Mutations in a minibinder against the phosphatase SixA

The target was phosphohistidine phosphatase SixA from Rubrobacteraceae.

Target sequence: MELYVVRHAVSHKRDADLWPDDSKRPLTAEGEERFRRAARGILRLVPEVDLVLSSPFTRAWRTAELLERQGWPAPVPCEELEPGYPPHKVVGALADHAGVGSVAVVGHRPGLHELVSYLLTSDAESANVQIKKGGIVRLQLEGYPDPGSASLRWLLTPKVLRTLCSEPPRDPEG

Starting binder: MSLLAQAQDPSLSLRERYRAAREAYRAARNGRESPAEIDRLYKLMDRLYDALDRRFGRSDRRRYDYFDD

Predicted structure:
């Protein structure tokens, strides 16, 4: 199984007046625009995945929708990708899809950081992994998502992903 | 002892307090707690994770980020 781990794009700051239910707090307009560009870069590297699982929280779900607009499958809600689930719960959800060749997951810090460490080392806290908002990690698994069985293939920041889209320069001479 | 009391107990390790806060947040999220209490528990969980992250020598690593986001 190829596993792609995506941290949701830049969201608004917490605001109990605007979003008393924090699960509804959206991406910023700039966060969405920047991730649209990063998503084009992602699909250039990974043109296909078989399944996309996402936290149902608005900021994660919208990130998954932006990937869908670029050509990935429609996201499937996955509660275990919400904040506050330990990584063995996410592994349990992935195990239901063990026959799937490639899966992307969209979620939050620290759950995704813990998941990556858990799959690499068998311990949620042993690997020091920095995943930026809108960043992506590629892990390779031997079909079943066993703790400690993953290989890290690459980790990319949204800035690098945006450079993979051949954007014309603003100044033709620059 | 309640999960919240464990998350705030200075005799427990940062790791133990973080895990207690995470479980308290999940229980509140799945229960009938107010949005304000759910938010308080999220912030506690997030602060404890940040403290755990910094304790393992990751403070100031953000300035070596390839982007200025």
């Amino acid at each position: 199984m190829e596993l792609y781990v995506v941290r949701h794009a830049v969201s608004h700051k917490r605001d109990a007046d605007l979003w008393p239910d924090d699960s509804k707090r959206p991406l910023t307009a700039e966060g969405e625009e920047r991730f649209r560009r990063a998503a084009r870069g992602i699909l250039r590297l990974v043109p296909e995945v078989d399944l996309v699982l996402s936290s149902p929280f608005t900021r994660a779900w919208r990130t998954a929708e932006l990937l869908e607009r670029q050509g990935w499958p429609a996201p499937v809600p996955c509660e275990e990708l919400e904040p506050g689930y330990p990584p063995h719960k996410v592994v349990g959800a992935l195990a239901d899809h063990a026959g799937v060749g490639s899966v992307a997951v969209v979620g939050h810090r620290p759950g995704l950081h813990e998941l990556v460490s858990y799959l690499l080392t068998s311990d949620a806290e042993s690997a020091n992994v920095q995943i930026k908002k809108g960043g992506i990690v590629r892990l390779q698994l031997e079909g079943y998502p066993d703790p400690g069985s993953a290989s890290l293939r690459w980790l990319l920041t949204p800035k690098v992903l945006r450079t993979l889209c051949s954007e014309p320069p603003r100044d033709p001479e620059g | 002892m309640s999960l919240l009391a464990q998350a705030q107990d200075p005799s427990l390790s940062l790791r133990e307090r973080y895990r207690a806060a995470r479980e308290a947040y999940r229980a509140a999220r799945n229960g009938r707690e107010s949005p304000a209490e759910i938010d308080r528990l999220y912030k506690l969980m997030d602060r404890l994770y940040d403290a755990l992250d910094r304790r393992f020598g990751r403070s100031d690593r953000r300035r070596y980020d390839y982007f200025d986001d």

Every structure and binding effect described here was predicted by computation, not measured.

1. When Y25Q, D50S and F67T were introduced into the starting binder, predicted binding weakened greatly. The binder's Tyr25, on helix 2, had rested against target Pro83 and Gly84, and its Asp50, on helix 3, had paired with target Arg109. Phe67, in its C-terminal tail, had only grazed the target. The mutant could not be placed reliably, leaving the cause uncertain.

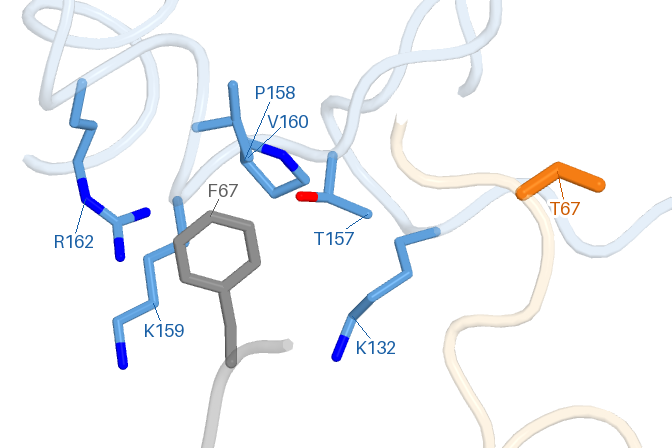
F67T overlaid on the earlier pose, with the old side chain gray, the new one orange, and target residues including Pro158 and Lys159 blue. Only one of the repeated predictions is pictured each time, with dashes for its possible hydrogen bonds; the text goes by what most predictions agree on, which may be fewer bonds.

2. The interface with Y18Q, R61D and F67R was predicted to be far worse than that of the working design, still the starting binder. No dependable binding mode emerged. Of these binder residues, only Tyr18 on helix 2 had been well engaged, lying against target Pro110 and hydrogen-bonding to Glu114, so its loss was the likeliest cause.

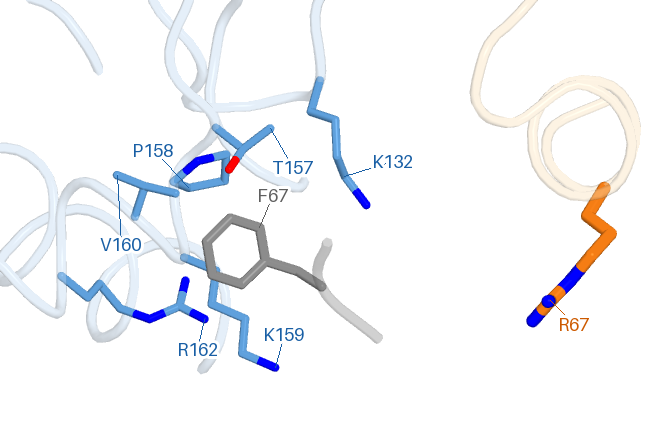
F67R overlaid near target Pro158, Lys159 and Arg162.

3. With Y18D, R22V and Y49F, the modelled association deteriorated sharply, and the binder's position became uncertain. Its Tyr18 and Arg22 had both bonded to target Glu114, while its Tyr49 had covered target Arg109 and Pro110. Removing a positive charge and adding a negative one near that glutamate plausibly turned attraction into repulsion.

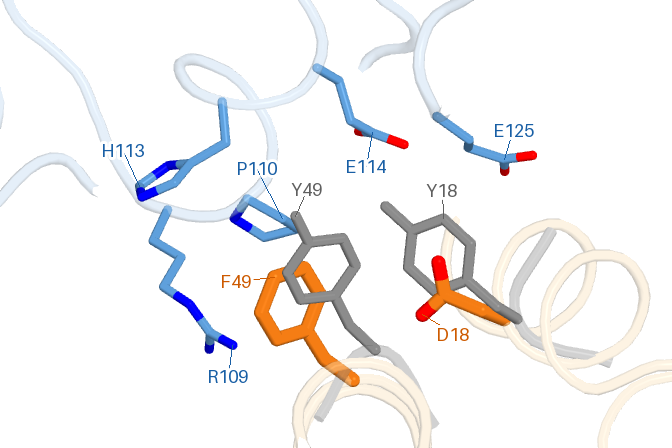
Y49F and Y18D overlaid near target Arg109, Pro110 and Glu114.

4. Engineered into the working design, M1R, M45F and D46Y tightened predicted binding and were carried forward. On binder helix 3, Met45 had merely brushed target Gly84, whereas Phe45 covered Pro83, Gly84 and Pro110. Binder Tyr46 traded the aspartate's salt bridge with target Arg109 for a bond to its backbone and packing against Arg109 and Pro110. The binder shifted, lifting its Tyr18 off that proline. Since binder position 1 had no lasting contact, the gain probably came from aromatic rings meeting nonpolar proline rings.

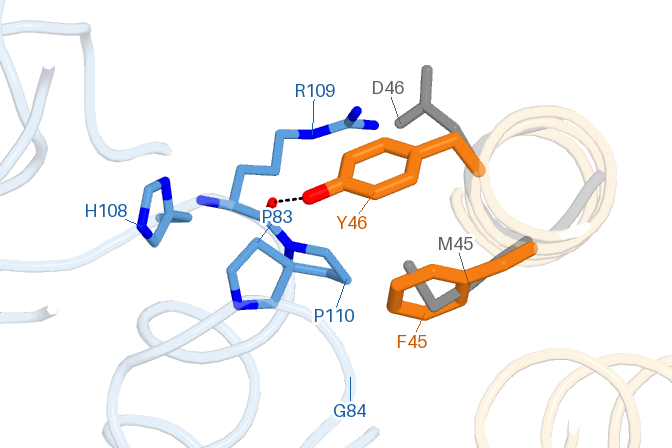
D46Y and M45F with target Pro83, Gly84, Arg109 and Pro110.

5. When Y42K, Y46D and D65S were introduced, predicted binding fell steeply, with no trustworthy placement. The binder's Tyr42 had leaned on target Arg14, and its Asp65 had paired with target Arg7. A lysine beside arginine may have been repelled, and the binder's new Tyr46 ring was also gone.

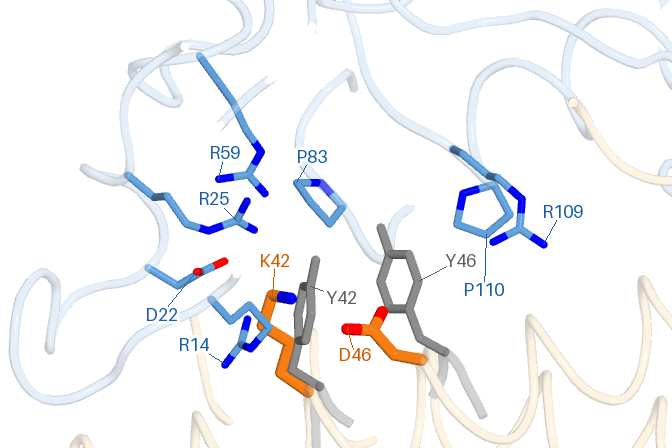
Y42K and Y46D overlaid near target Arg14, Arg59 and Arg109.

6. The interface with Y49A, F56R and D68N was predicted to be better, and this mutant became the working design. Binder Ala49 kept the tyrosine's contact with target Pro110 but left Arg109. On helix 3, Arg56 replaced an unengaged phenylalanine and hydrogen-bonded to target Asn128 and the Glu125 backbone. Tail residue 68 moved from target Lys132 and Pro158 to Ser11, His12, Lys13 and Lys133. The binder's Tyr42 and Arg58 also gained bonds to target Arg59 and Asn128, respectively. This wider polar network may have helped, though no mutation could be credited alone.

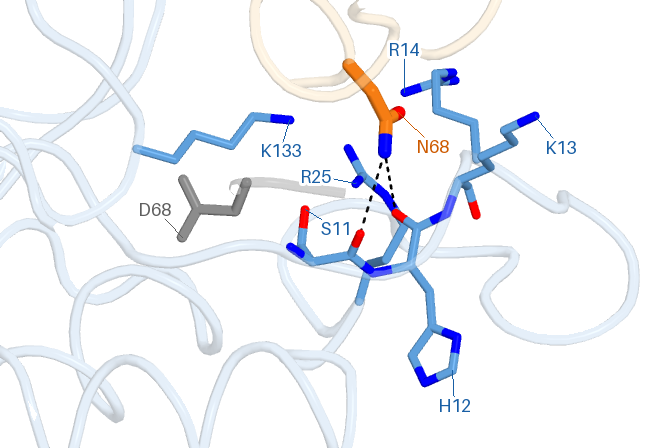
D68N with target Ser11, His12, Lys13 and Lys133.

7. With R26E, K43E and D69P, the computed association deteriorated greatly. Arg26 on binder helix 2 had paired with target Glu82 and bonded to the Pro83 backbone. Glutamate, presumably repelled by that acidic patch, touched only target Pro86 as the binder shifted. Binder Glu43 gained a salt bridge to target Arg14, while Pro69 in the tail lost the aspartate's bridges to target Arg7 and Arg109.

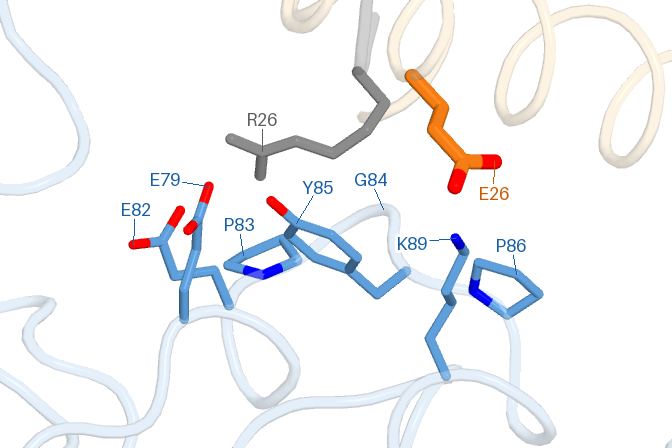
R26E with target Glu82, Pro83 and Pro86.

8. Built into the working design, R15E, Y25W and Y42F greatly loosened predicted binding, and no reliable complex was obtained. The binder's Arg15 had paired with target Glu125, its Tyr25 had lain on target Pro83 and Gly84, and its Tyr42 had bonded to target Arg59. Charge reversal, extra bulk or the missing hydroxyl could each have contributed.

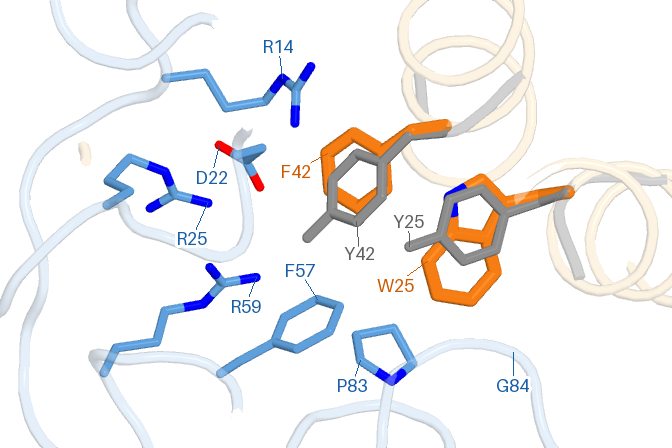
Y42F and Y25W overlaid near target Arg14, Arg59 and Pro83.

9. When R32K, Y66D and D69S were introduced, predicted binding stayed about the same, and the working design was retained. Binder loop position 32 remained unengaged. Tail residue 66 left target Arg7, Arg109 and His113 for Pro158, and tail residue 69 lost its salt bridges. These elaborate contacts apparently contributed little.

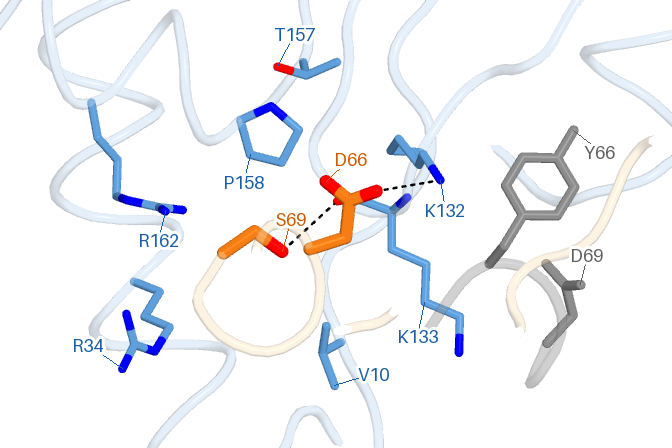
Y66D and D69S with target Val10, Arg34 and Pro158.

10. The interface with Y25I, Y42F and D69E was predicted to be much poorer. Binder Ile25 scarcely reached target Pro83, binder Phe42 lacked the bond to target Arg59, and the tail's Glu69 formed no salt bridges. As the binder shifted, its Arg26 and Phase45 also lost interactions with target Pro83, suggesting that the damage centred on that proline.

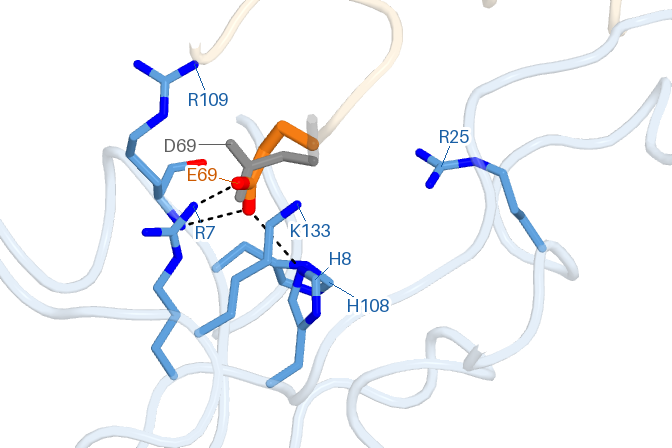
D69E with target Arg7, Arg109 and Lys133.

11. With R26M, Y46E and F67Y, the modelled association worsened markedly. Binder Met26 still lay against target Gly84 and Tyr85 but could not reproduce arginine's polar bonds. Binder Glu46 exchanged proline packing for salt bridges to target Arg14 and Arg109, and the tail's Tyr67 disengaged. The new ion pairs seemingly could not repay these losses.

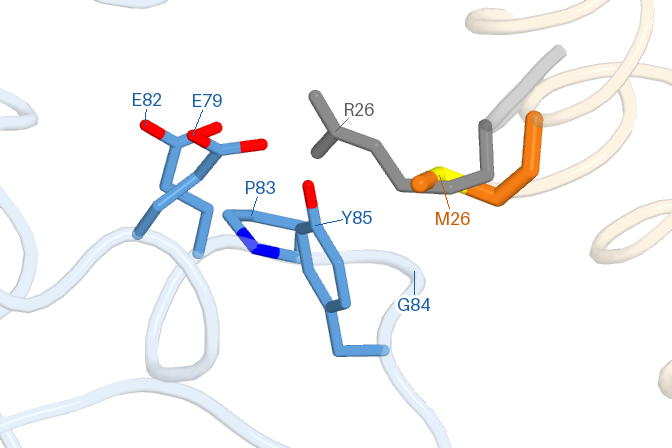
R26M with target Glu82, Gly84 and Tyr85.

12. Placed in the working design, Y25M, N30Y and N68D severely loosened predicted binding. Binder Met25 kept target Pro83 but lost Gly84, and the tail's Asp68 let go. Tyr30 on helix 2 bonded to target Glu79 and Glu82, where asparagine had hardly reached. It may have displaced the binder's Arg26, which lost its own bridge to that same Glu82.

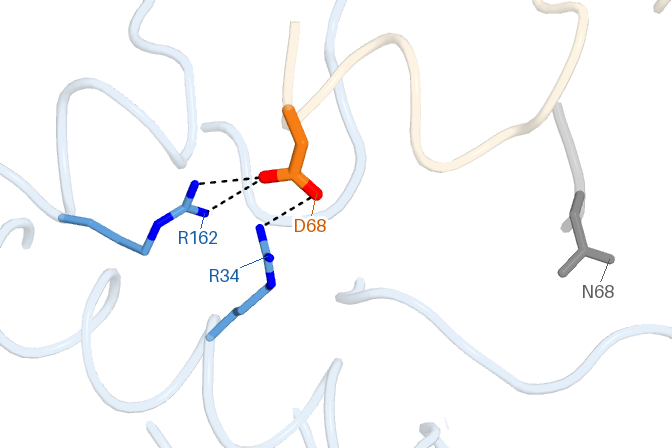
N68D with target Arg34 and Arg162.

13. When R22K, R29G and D69E were introduced, binding was predicted to weaken greatly. Binder Lys22 preserved the bridge to target Glu114 but lost Pro86, and several tail contacts disappeared. Gly29 surrendered arginine's bridges to target Asp21 and Glu82 and its packing on Phe57. That loss, with glycine's tendency to destabilize helices, offered a plausible explanation.

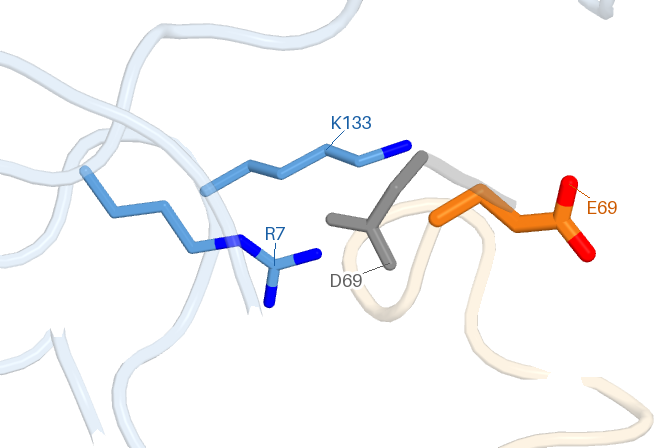
D69E with target Arg7 and Lys133.

14. The interface with F45R, R58K and Y66G was computed to be far worse, and the binder adopted a different orientation. Its Arg45 paired with target Glu114 and Glu125 instead of covering the prolines, a nonpolar surface probably ill suited to a charge. Its Lys58 lost the loop's hold around target Asn128, and its Gly66 made only a backbone bond to target Arg109.

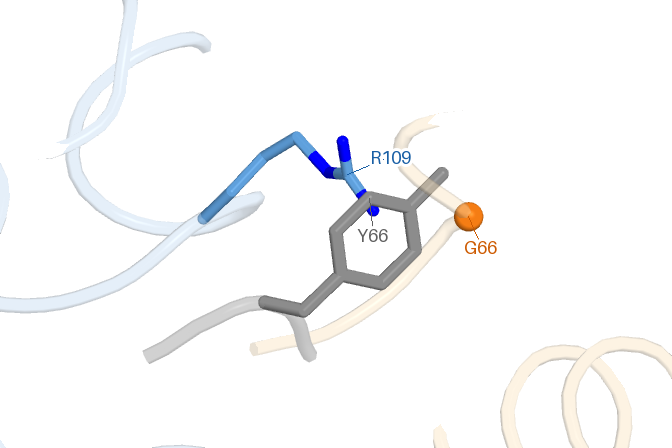
Y66G with target Arg109.

15. With R15Q, R26E and Y46H, the predicted association declined sharply. Binder Gln15 reduced a salt bridge with target Glu125 to a hydrogen bond, and binder His46 left the target's prolines for Arg14. Binder Glu26 paired with target Lys89 in place of Glu82, again consistent with repulsion from the acidic patch.

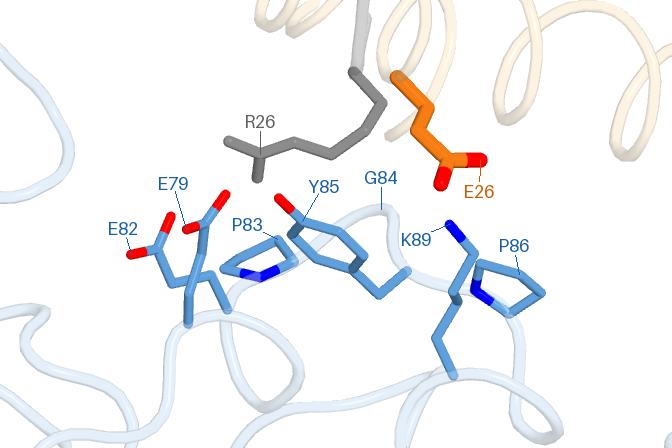
R26E with target Glu82, Tyr85 and Lys89.

16. Engineered into the working design, R29K, D53M and Y66W loosened predicted binding. Binder Lys29 held target Asp21 and Phe57 but missed Glu82. Met53 on helix 3 exchanged a bridge to target Arg109 for packing on His113, and the tail's Trp66 found no stable partner. The binder's Tyr42 and Phe45 also slid off target Pro83, so the cost may have been shared.

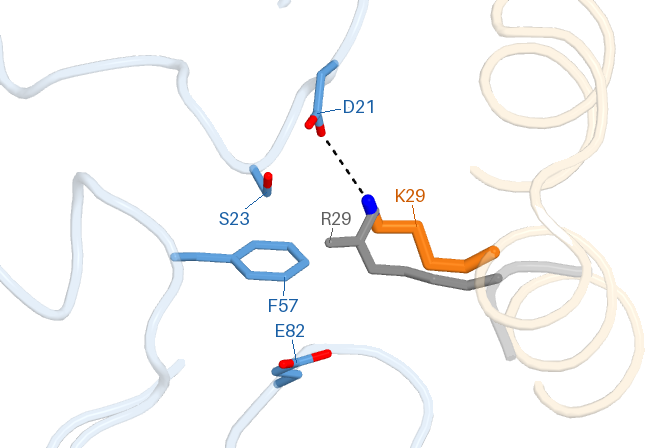
R29K with target Asp21, Phe57 and Glu82.

17. When R19I, R58L and F67H were introduced, predicted binding was roughly unchanged, and the mutations were not kept. Binder position 19 lost its bridge to target Glu125, but the binder's Arg55 formed one, perhaps compensating. Binder Leu58 still reached target Asn128 and Gln130. The tail's His67 left target Arg109, again suggesting that tail contacts were expendable.

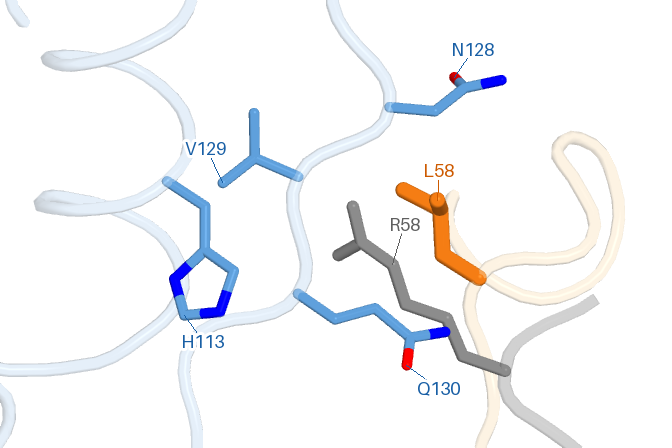
R58L with target His113, Asn128 and Gln130.

18. The interface with R22K, Y25F and Y66D was predicted to be worse. Binder Phe25 retained the tyrosine's packing, while binder Lys22 kept target Glu114 but again lost Pro86. Tail positions 66 and 68 shed contacts, yet Y66D had been tolerated in mutant 9. The contacts did not clearly explain the decline.

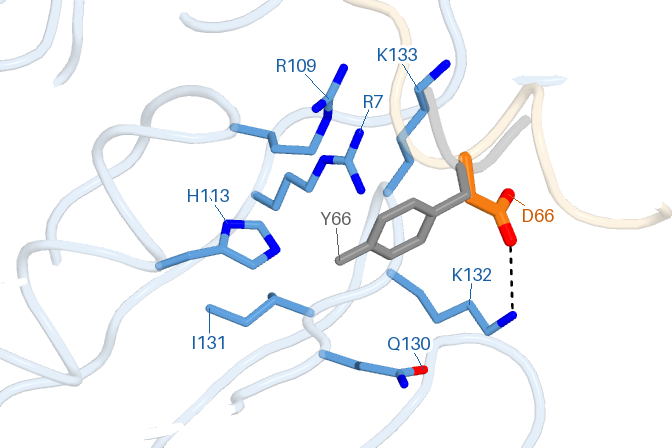
Y66D with target Arg7, Arg109 and Lys133.

The best design was mutant 6, which carried M1R, M45F, D46Y, Y49A, F56R and D68N. Its interface was modelled with confidence, and its predicted binding was far better than that of the starting binder.

Final binder: RSLLAQAQDPSLSLRERYRAAREAYRAARNGRESPAEIDRLYKLFYRLADALDRRRGRSDRRRYDYFND

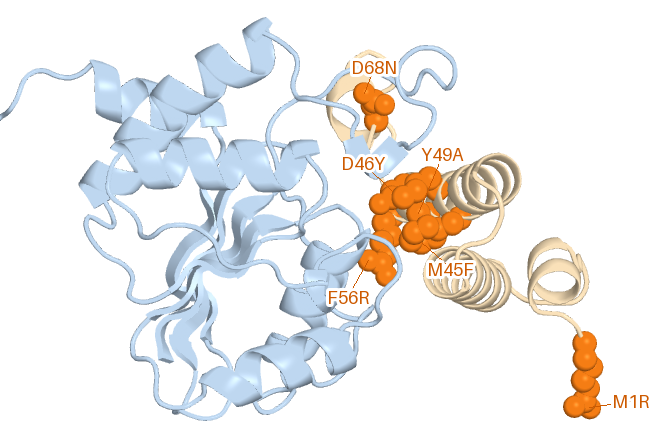
The final complex, with the target pale blue, the binder pale orange and side chains changed from the start as orange spheres.

The predictions favored a binder that surrounded target Pro83, Gly84 and Pro110 with aromatic rings, supplied by its Tyr18, Tyr25, Tyr42, Phe45 and Tyr46. They also favored arginines at binder positions 22, 26 and 29, facing target Glu114, Glu82 and Asp21, and a positive charge near target Glu125. On binder helix 3, aspartates met target Arg14 and Arg109, while a small residue at 49 and arginine at 56 accompanied a gain. Binder positions 19 and 58 and parts of the tail appeared more forgiving. Because mutations always came in groups, these preferences remained inferences. The changes most worth avoiding were acids facing the target's glutamates, shortened arginines at 22, 26 or 29, and the sacrifice of those aromatic rings, even for new salt bridges.